The target is a nucleoid-associated protein from Planctomycetaceae, or possibly one domain of it. Its site combines a strand surface, including R37 to T41, Q46, E48, N57 and E59, with loop residue L36 and helical residues D32, N35, Q83, A87, K90 and E91.

Target sequence: MFGQMAGLAANLWSMRSQMGEMAAKFQRLQTDLANLRFSATSGPVQVEVNGLLHMTNCEVQPGYREVDIARCTIEATNEAMKQAQAAAAKETQSALGDLSMLQGLLGGKLPSP

Starting antibody Fv: VH: EVQLLESGPGLVKPSQTLSLTCTVSGGSVDDYLYRWSWIRQHPGKGLEWIGYIDYNGVPNYNPSLKSRVAMSVDTSKNQFSLTLSSVTAADTAVYYCARIPQRLQAMDIWGQGTLVTVSS VL: DIQMTQSPSSLSASVGDRVTIACRASQSIDSDLNWYQQKPGKAPKLLIYAASSLQSGVPSRFSGSGSGTDFTLTISSVRPEDFATYFCQQHEGFTRTFGQGTKVDIK

Folding the sequences together gives this model.
């Protein structure tokens, strides 16, 4: 009887520790994605985005019509975002690989708040 | 272990094009986690950034050199390259290649440097 | 274009001294500032990134501080191997700019 209760308590302690490690890994993933930079150019427009899909820079060369600048901005932004989305997916996949053992322990056993 | 090594001619005549290659070992030039940079240092002077190139071949150059510089990536040889056109004696310098981890935005690994002399 | 100005251009220090090197940007660069050490005949070595983050393998006597336009590299107690030239470098936007360097010599 005490052995079964001690085993359950050790399992719950291990799950709590692994949930803390998972939260830290997700926080690090967010920080890593925020630091990545992806850029693209269309005509006079150069755009940079980060791995969280936030624009971090945009430069426009003079001498183009406004409608051409608008089109080039869309094109450069969409291309930079495509690169960022691909990288974010790969970084997330790598982070989930690190957490695969935790998912096996946590699947269906996590208490609801 | 990642290592970078510059190669190219040590002597270039005025008005010609300087061409340098950086060979990367222990890593990959088409890795989106990294940018690749060239830097030079004139004799007895400080460091001058030339440019960087992303894994997908998108470059950014020092505005003072932009009209004469080109960079490229060769994934099949795992190299990135620099050309500087219309050289003069003012282009005599030690040329370094360097790696930029995106997480740092800093040049964490440098090549040993190669001296390029522009002289008749 | 962002100009980076280091001060002083050179200094002399004795072993054990506290050394402080300043770097000023011509406009705000937030914390987008790196520090490098270069010894004669060698490639530069990264010391500090993101203004204050210590690169792996760099001794804890090195520290960086500042944000915006004013940055400082500090060596808390100079050792013989620290006599070198130090460069700051900004990475705001699409360009990179080095400061002119600060040479630290033995007194």
């Amino acid at each position: 009887m005490f052995g079964q209760m001690a085993g359950l308590a050790a399992n719950l302690w291990s799950m709590r520790s692994q949930m803390g490690e998972m939260a830290a890994k997700f926080q690090r993933l967010q920080t890593d994605l925020a630091n990545l930079r992806f850029s693209a150019t269309s005509g006079p427009v150069q755009v940079e985005v980060n791995g969280l899909l936030h624009m971090t820079n945009c430069e426009v060369q003079p001498g183009y019509r406004e409608v051409d600048i608008a089109r080039c901005t869309i094109e450069a932004t969409n291309e930079a975002m495509k690169q960022a989305q691909a990288a974010a997916a790969k970084e997330t996949q790598s982070a989930l690989g690190d957490l695969s053992m935790l998912q096996g322990l946590l699947g269906g056993k996590l208490p609801s708040p | 272990e990642v290592q970078l090594l510059e190669s190219g001619p040590g002597l270039v005549k005025p008005s010609q094009t300087l061409s340098l290659t950086c060979t990367v070992s222990g890593g990959s030039v088409d890795d989106y986690l990294y940018r690749w940079s060239w830097i030079r240092q004139h004799p007895g002077k400080g460091l001058e950034w030339i440019g960087y190139i992303d894994y997908n071949g998108v470059p950014n150059y020092n505005p003072s050199l932009k009209s004469r510089v080109a960079m490229s990536v060769d994934t099949s040889k795992n190299q990135f390259s620099l050309t500087l056109s219309s050289v003069t004696a003012a282009d005599t310098a030690v040329y370094y290649c360097a790696r930029i981890p995106q997480r740092l935005q800093a040049m964490d690994i440098w090549g040993q440097g190669t001296l390029v002399t522009v002289s008749s | 274009d962002i100009q980076m100005t280091q001060s002083p251009s050179s200094l002399s220090a004795s072993v054990g001294d506290r050394v402080t090197i300043a770097c000023r940007a011509s406009q705000s660069i937030d914390s987008d500032l790196n520090w490098y050490q270069q010894k004669p005949g060698k490639a530069p070595k990264l010391l500090i990134y993101a203004a204050s983050s210590l690169q792996s393998g760099v001794p804890s006597r090195f520290s960086g501080s500042g944000s915006g336009t004013d940055f400082t590299l500090t060596i808390s107690s100079v050792r013989p191997e620290d006599f070198a030239t130090y460069f700051c470098q900004q990475h705001e936007g699409f360009t990179r700019t080095f400061g002119q360097g600060t040479k630290v010599d033995i007194k």

All structures and binding outcomes here are computed, and none has been measured in an experiment. Numbering runs sequentially along each chain. The best design so far is called the incumbent, and each candidate is made from it and compared with it.

Does heavy-chain Y55->P favour predicted binding or disfavour it?

Prediction: Disfavours it. This CDR-H2 tyrosine only grazes target Q83, and proline makes no lasting contact. With so little contact lost, the cost may come from proline constraining the loop backbone.

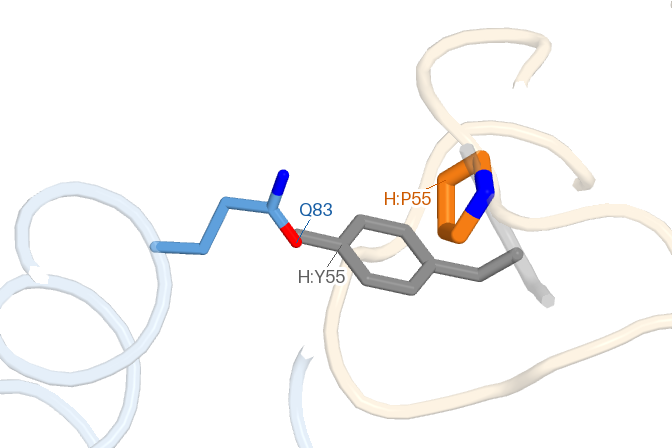
Heavy-chain Y55->P near target Q83, with the old side chain gray, the new one orange and the target blue. In every panel, a dashed line is a polar contact in that particular model; a bond that most other predictions lack is treated as absent in the text.

Imagine a binder differing from the incumbent only by heavy-chain L104->I. How would its predicted affinity compare?

Prediction: Roughly unchanged, so leucine stays. Neither of these similar hydrophobic side chains engages the target steadily from this CDR-H3 position.

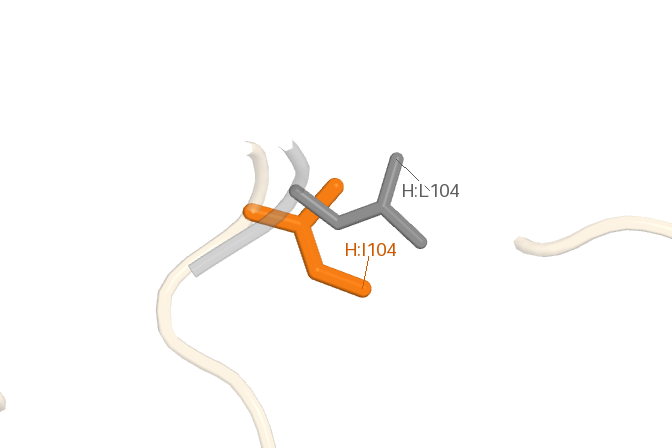
Heavy-chain L104->I, with no target residue close enough to draw.

Is the interaction likely to be reinforced by heavy-chain Y32->M/Q102->D with light-chain F94->Y?

Prediction: No, likely severely undermined. In the incumbent, heavy-chain Y32 (CDR-H1) lies against target L36, F38, A87, K90 and E91, hydrogen-bonding to E91. Heavy-chain Q102 (CDR-H3) bonds to the target R37 backbone, and light-chain F94 (CDR-L3) covers target Q46, E48, N57 and E59. The candidate cannot be placed reliably, and no single mutation can be blamed.

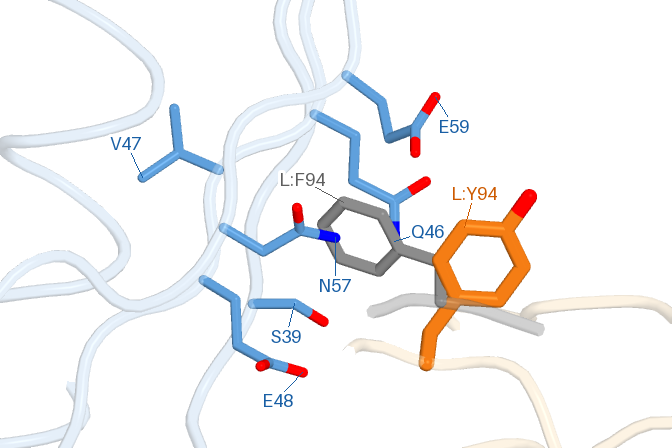
Light-chain F94->Y near target Q46, E48, N57 and E59.

Is heavy-chain R35->Y/N56->Y expected to increase affinity?

Prediction: No; a large decrease is expected. Heavy-chain R35 (CDR-H1) normally forms a salt bridge with target E48, and heavy-chain N56 (CDR-H2) hydrogen-bonds to target Q83. Two bulky, neutral rings may suit these polar partners poorly, but the modelled complex is too uncertain to tell.

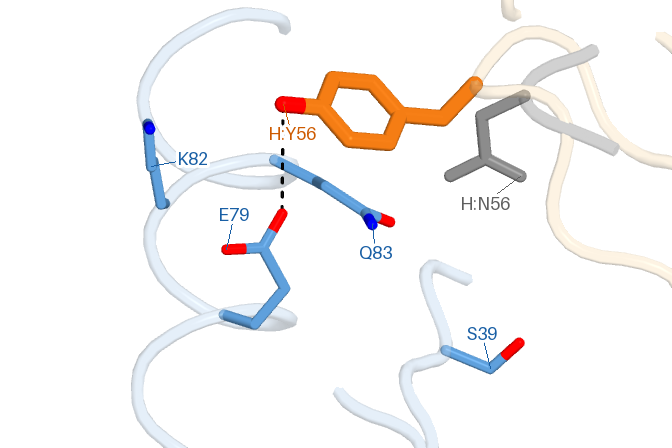
Heavy-chain N56->Y near target S39, E79, K82 and Q83.

True or false: heavy-chain R35->Q/Y52->G with light-chain F94->Y would outperform the incumbent in predicted binding.

Prediction: False, it would underperform. Glutamine gives up the salt bridge to target E48, glycine loses a faint contact there, and the light-chain tyrosine retains only target N57 and E59. Heavy-chain N60 also loses its bond to target Q46. New hydrogen bonds to target Q83 and N35 apparently cannot compensate.

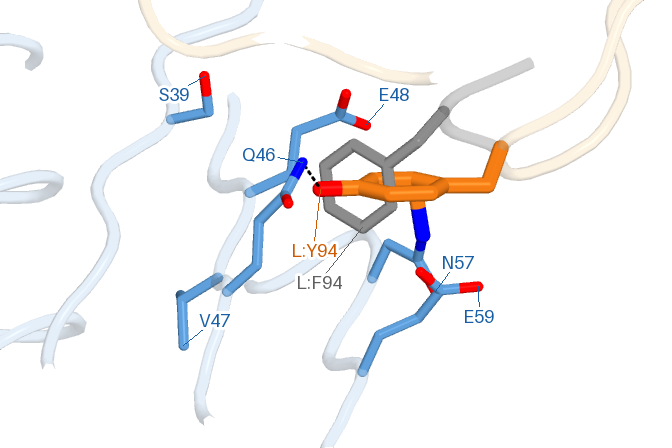
Light-chain F94->Y beside target Q46, E48, N57 and E59.

Does heavy-chain Y55->E favour predicted binding or disfavour it?

Prediction: Neither, it seems, and tyrosine stays. Glutamate has no stable target contact. Heavy-chain N56 releases target Q83, while heavy-chain R35 gains a bond to the target R37 backbone. The ring appears dispensable, suggesting that proline's earlier penalty comes from proline itself.

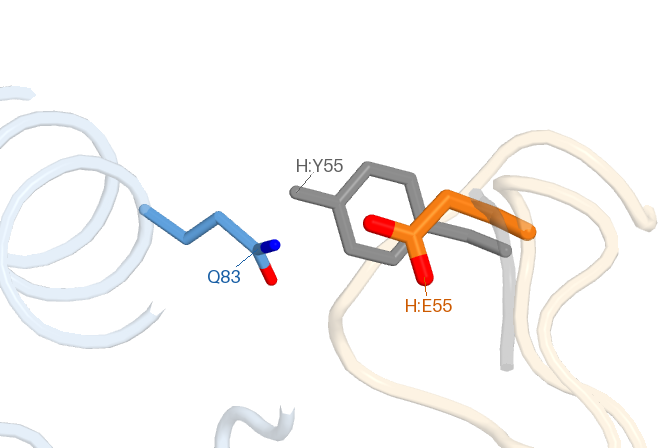
Heavy-chain Y55->E near target Q83.

Suppose the only mutation is heavy-chain N60->D. How would predicted affinity compare?

Prediction: Lower than the incumbent's. Both side chains hydrogen-bond from CDR-H2 to target Q46, so the contacts do not explain the drop. Negative charge may be unwelcome near a surface bearing target E48 and E59.

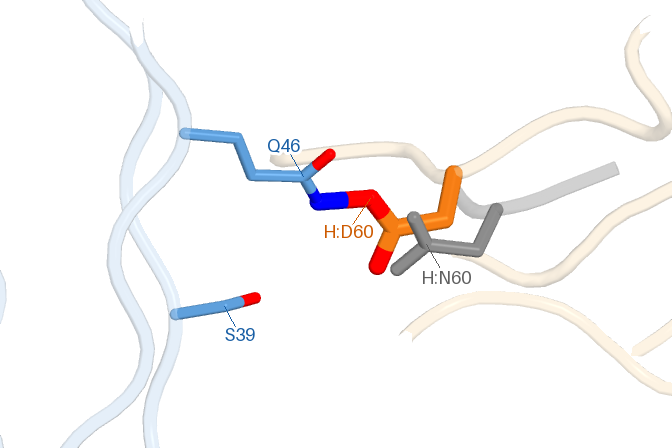
Heavy-chain N60->D near target S39 and Q46.

Is the interaction likely to be reinforced by heavy-chain P101->N?

Prediction: Yes, likely greatly reinforced, and this candidate becomes the incumbent. Neither residue holds a target contact. However, heavy-chain R103 gains a salt bridge to target E91 and a backbone hydrogen bond to target N35, while heavy-chain R35 gains a bond to target S39. Removing proline plausibly lets CDR-H3 settle into a better fit.

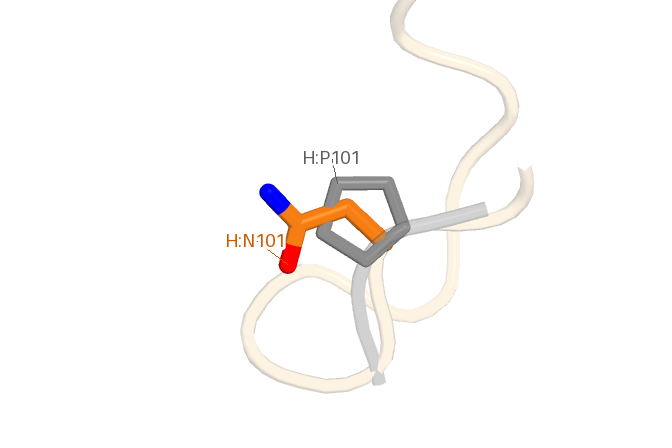
Heavy-chain P101->N, with no target residue within drawing range.

Is heavy-chain R35->S/Y55->N/N56->K expected to increase affinity?

Prediction: No; a decrease is expected. Short serine loses arginine's links to target E48 and S39, asparagine makes no steady contact, and lysine merely brushes target Q83 where a hydrogen bond had been. Packing against target L36 and R37 also recedes. These losses probably share the cost.

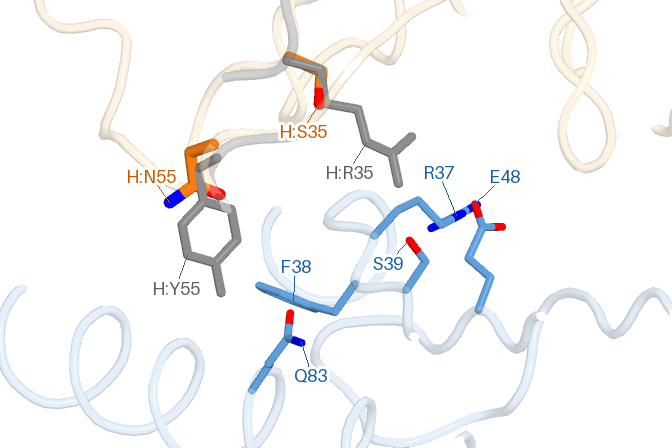
Heavy-chain R35->S/Y55->N near target R37, F38, S39, E48 and Q83.

True or false: heavy-chain R35->L/R103->T with light-chain G93->N would beat the incumbent in predicted binding.

Prediction: False, it would fall short. Leucine loses target E48 and S39. Threonine keeps the backbone bond to target N35 but cannot form salt bridges with target D32 and E91. Light-chain position 93 skims target N57 either way. Removing two positive charges from an acidic site is the likeliest cause.

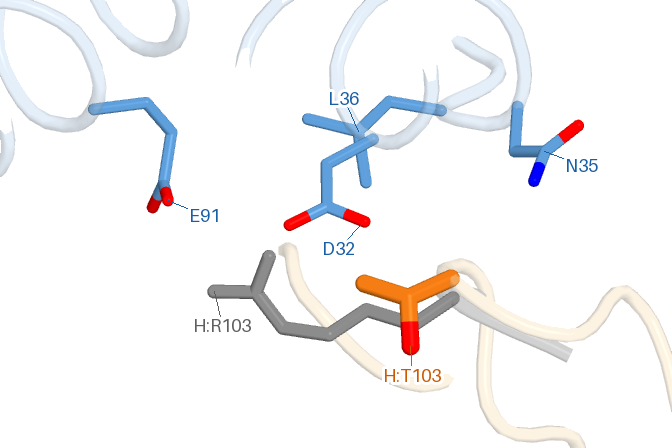
Heavy-chain R103->T near target D32, N35, L36 and E91.

Does heavy-chain Y32->W/D54->S with light-chain G93->L favour predicted binding or disfavour it?

Prediction: Strongly disfavours it. Tryptophan still fits against target L36, F38 and A87 but loses target K90 and the hydrogen bond to target E91. Serine drops a slight contact with target S39, while leucine adds packing against target N57. Tyrosine's missing hydroxyl is a plausible cause, though it is not isolated.

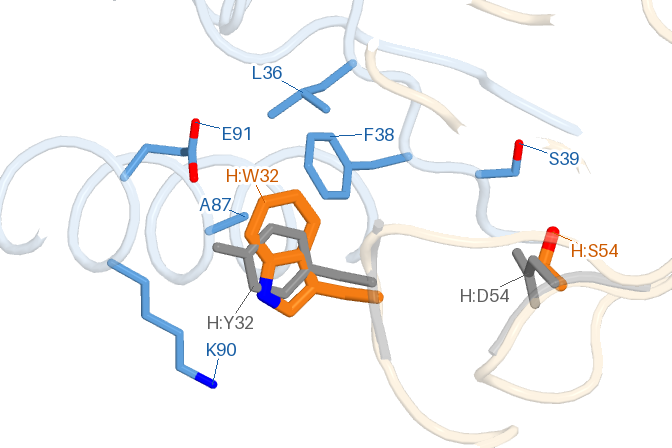
Heavy-chain Y32->W/D54->S near target L36, F38, S39, A87, K90 and E91.

Imagine the incumbent carrying heavy-chain R35->Y/V58->D. How would its predicted affinity compare?

Prediction: It would be lower. Tyrosine bonds to the target R37 backbone but cannot replace the charge pairing with target E48. In CDR-H2, aspartate abandons valine's packing against target S39. Either loss could contribute.

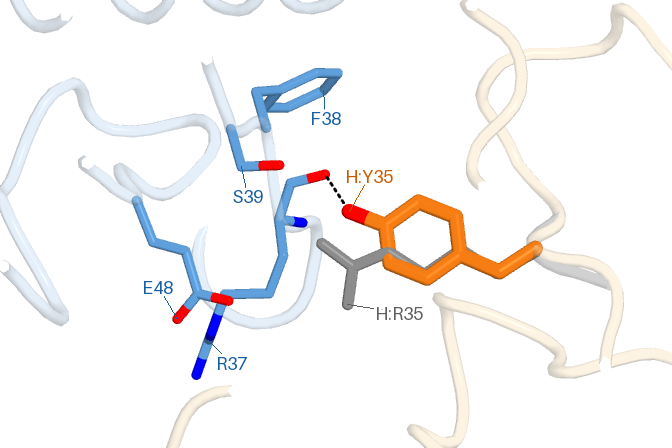
Heavy-chain R35->Y near target R37, F38, S39 and E48.

Is the interaction likely to be reinforced by heavy-chain Y52->L with light-chain F94->Q?

Prediction: Yes, likely reinforced, and both mutations are carried forward. Leucine gives up only a marginal contact with target E48. Glutamine covers less surface than phenylalanine but hydrogen-bonds to E48 while staying against target N57. Heavy-chain R35 releases target S39, but heavy-chain V58 and the P59 backbone now engage target Q46. An amide may suit this polar patch better than a ring, though the pair shares the credit.

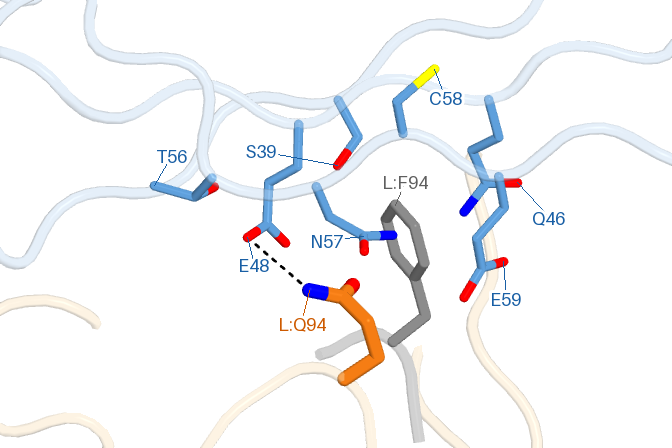
Light-chain F94->Q near target Q46, E48, N57 and E59.

Is heavy-chain R35->G expected to increase affinity?

Prediction: No; a steep decrease is expected. Glycine removes both the salt bridge to target E48 and packing against target R37, despite added contacts elsewhere with target F38 and D32. This lone mutation isolates the arginine's value and suggests that its loss also hurts the earlier combinations.

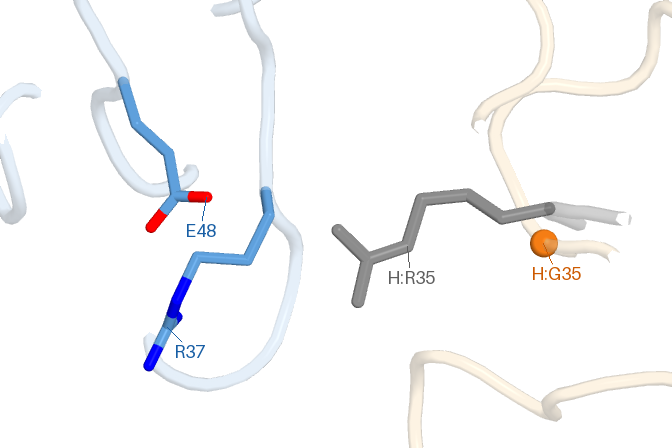
Heavy-chain R35->G near target R37 and E48.

True or false: heavy-chain V58->Y/Q102->E would outperform the incumbent in predicted binding.

Prediction: False, it would underperform. Tyrosine reaches target A40 and T41 but leaves target Q46, which also loses its bond to heavy-chain N60. Glutamate forfeits the bond to the target R37 backbone and sits only loosely nearby. Bulk at one position or negative charge at the other may be responsible.

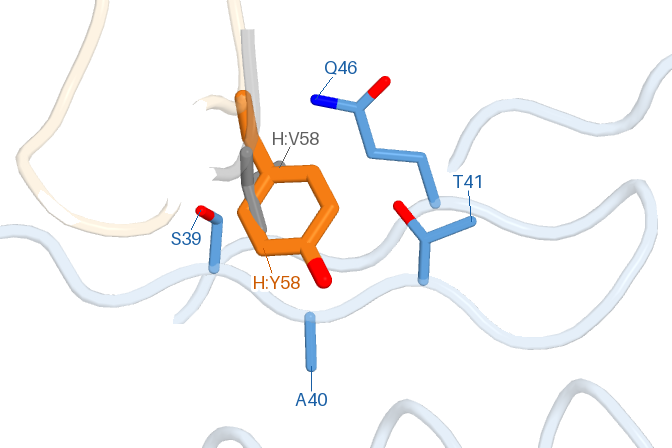
Heavy-chain V58->Y near target S39, A40, T41 and Q46.

Does heavy-chain N56->G/N101->L with light-chain Q55->H favour predicted binding or disfavour it?

Prediction: Neither, apparently, so the incumbent stands. Glycine loses the bond to target Q83, while the other two positions remain without steady contact. Heavy-chain R103 adds packing against target D32. The Q83 bond seems expendable, unless opposing effects cancel.

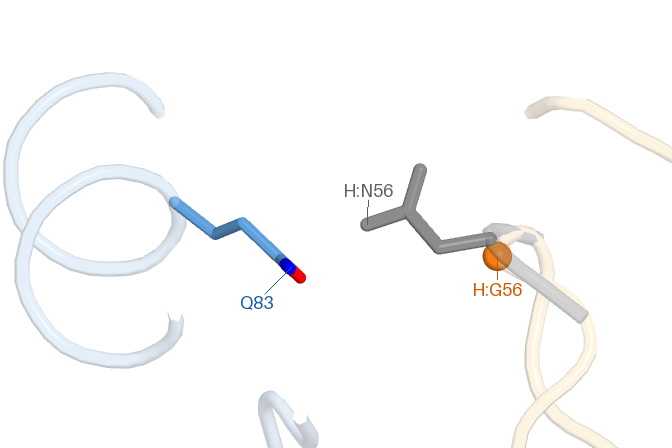
Heavy-chain N56->G near target Q83.

Picture the incumbent with heavy-chain V58->I/N101->L/Q102->G. How would predicted affinity compare?

Prediction: It would be higher, and all three mutations are kept. Isoleucine adds target A40 and T41 while retaining S39 and Q46. Leucine stays off the target, and glycine loses the bond to the target R37 backbone. Heavy-chain R103 trades its salt bridge with target E91 for packing against target D32. Broader packing by isoleucine is a reasonable explanation, but its contribution is not isolated.

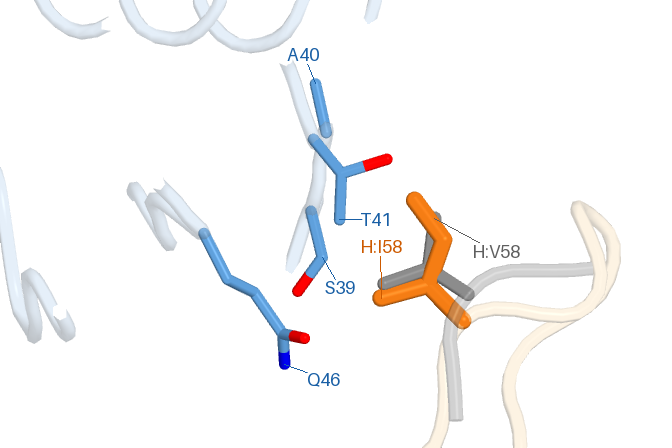
Heavy-chain V58->I near target S39, A40, T41 and Q46.

This last candidate is the best overall, with a confidently modelled interface and predicted binding far better than the start. It carries heavy-chain Y52->L/V58->I/P101->L/Q102->G and light-chain F94->Q.

Final sequence: VH: EVQLLESGPGLVKPSQTLSLTCTVSGGSVDDYLYRWSWIRQHPGKGLEWIGLIDYNGIPNYNPSLKSRVAMSVDTSKNQFSLTLSSVTAADTAVYYCARILGRLQAMDIWGQGTLVTVSS VL: DIQMTQSPSSLSASVGDRVTIACRASQSIDSDLNWYQQKPGKAPKLLIYAASSLQSGVPSRFSGSGSGTDFTLTISSVRPEDFATYFCQQHEGQTRTFGQGTKVDIK

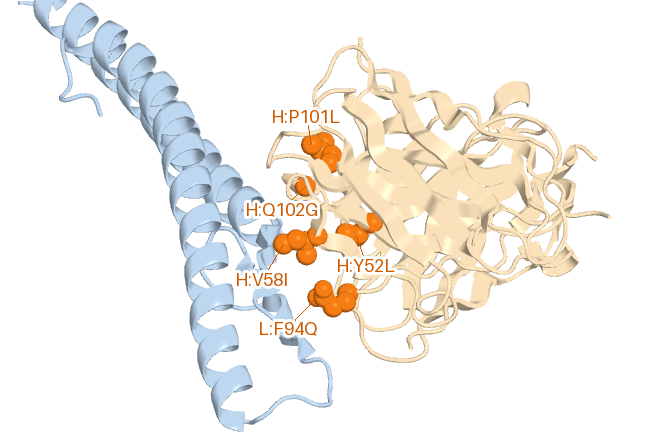
The final complex, with the target pale blue, the binder pale orange and side chains that differ from the start as orange spheres.

Against this target, the predictions most clearly favour a long, positive side chain at heavy-chain 35, where arginine pairs with target E48, and a CDR-H3 without proline at position 101. The best design also keeps tyrosine at heavy-chain 32, covering target L36, F38, A87 and K90 and bonding to E91. It places a medium, branched hydrophobic residue at heavy-chain 58 across the strands, and a hydrogen-bonding amide at light-chain 94 beside target E48. Heavy-chain R103 and Q105 hold target N35, while the bonds from heavy-chain Y55 and N56 to target Q83 look less essential.

The predictions argue against replacing heavy-chain R35, or introducing proline at heavy-chain 55 or aspartate at heavy-chain 60. More tentatively, since the evidence comes from combinations, they discourage replacing heavy-chain Y32 or R103, adding acidic residues at heavy-chain 58 or 102, and putting a large ring at heavy-chain 58.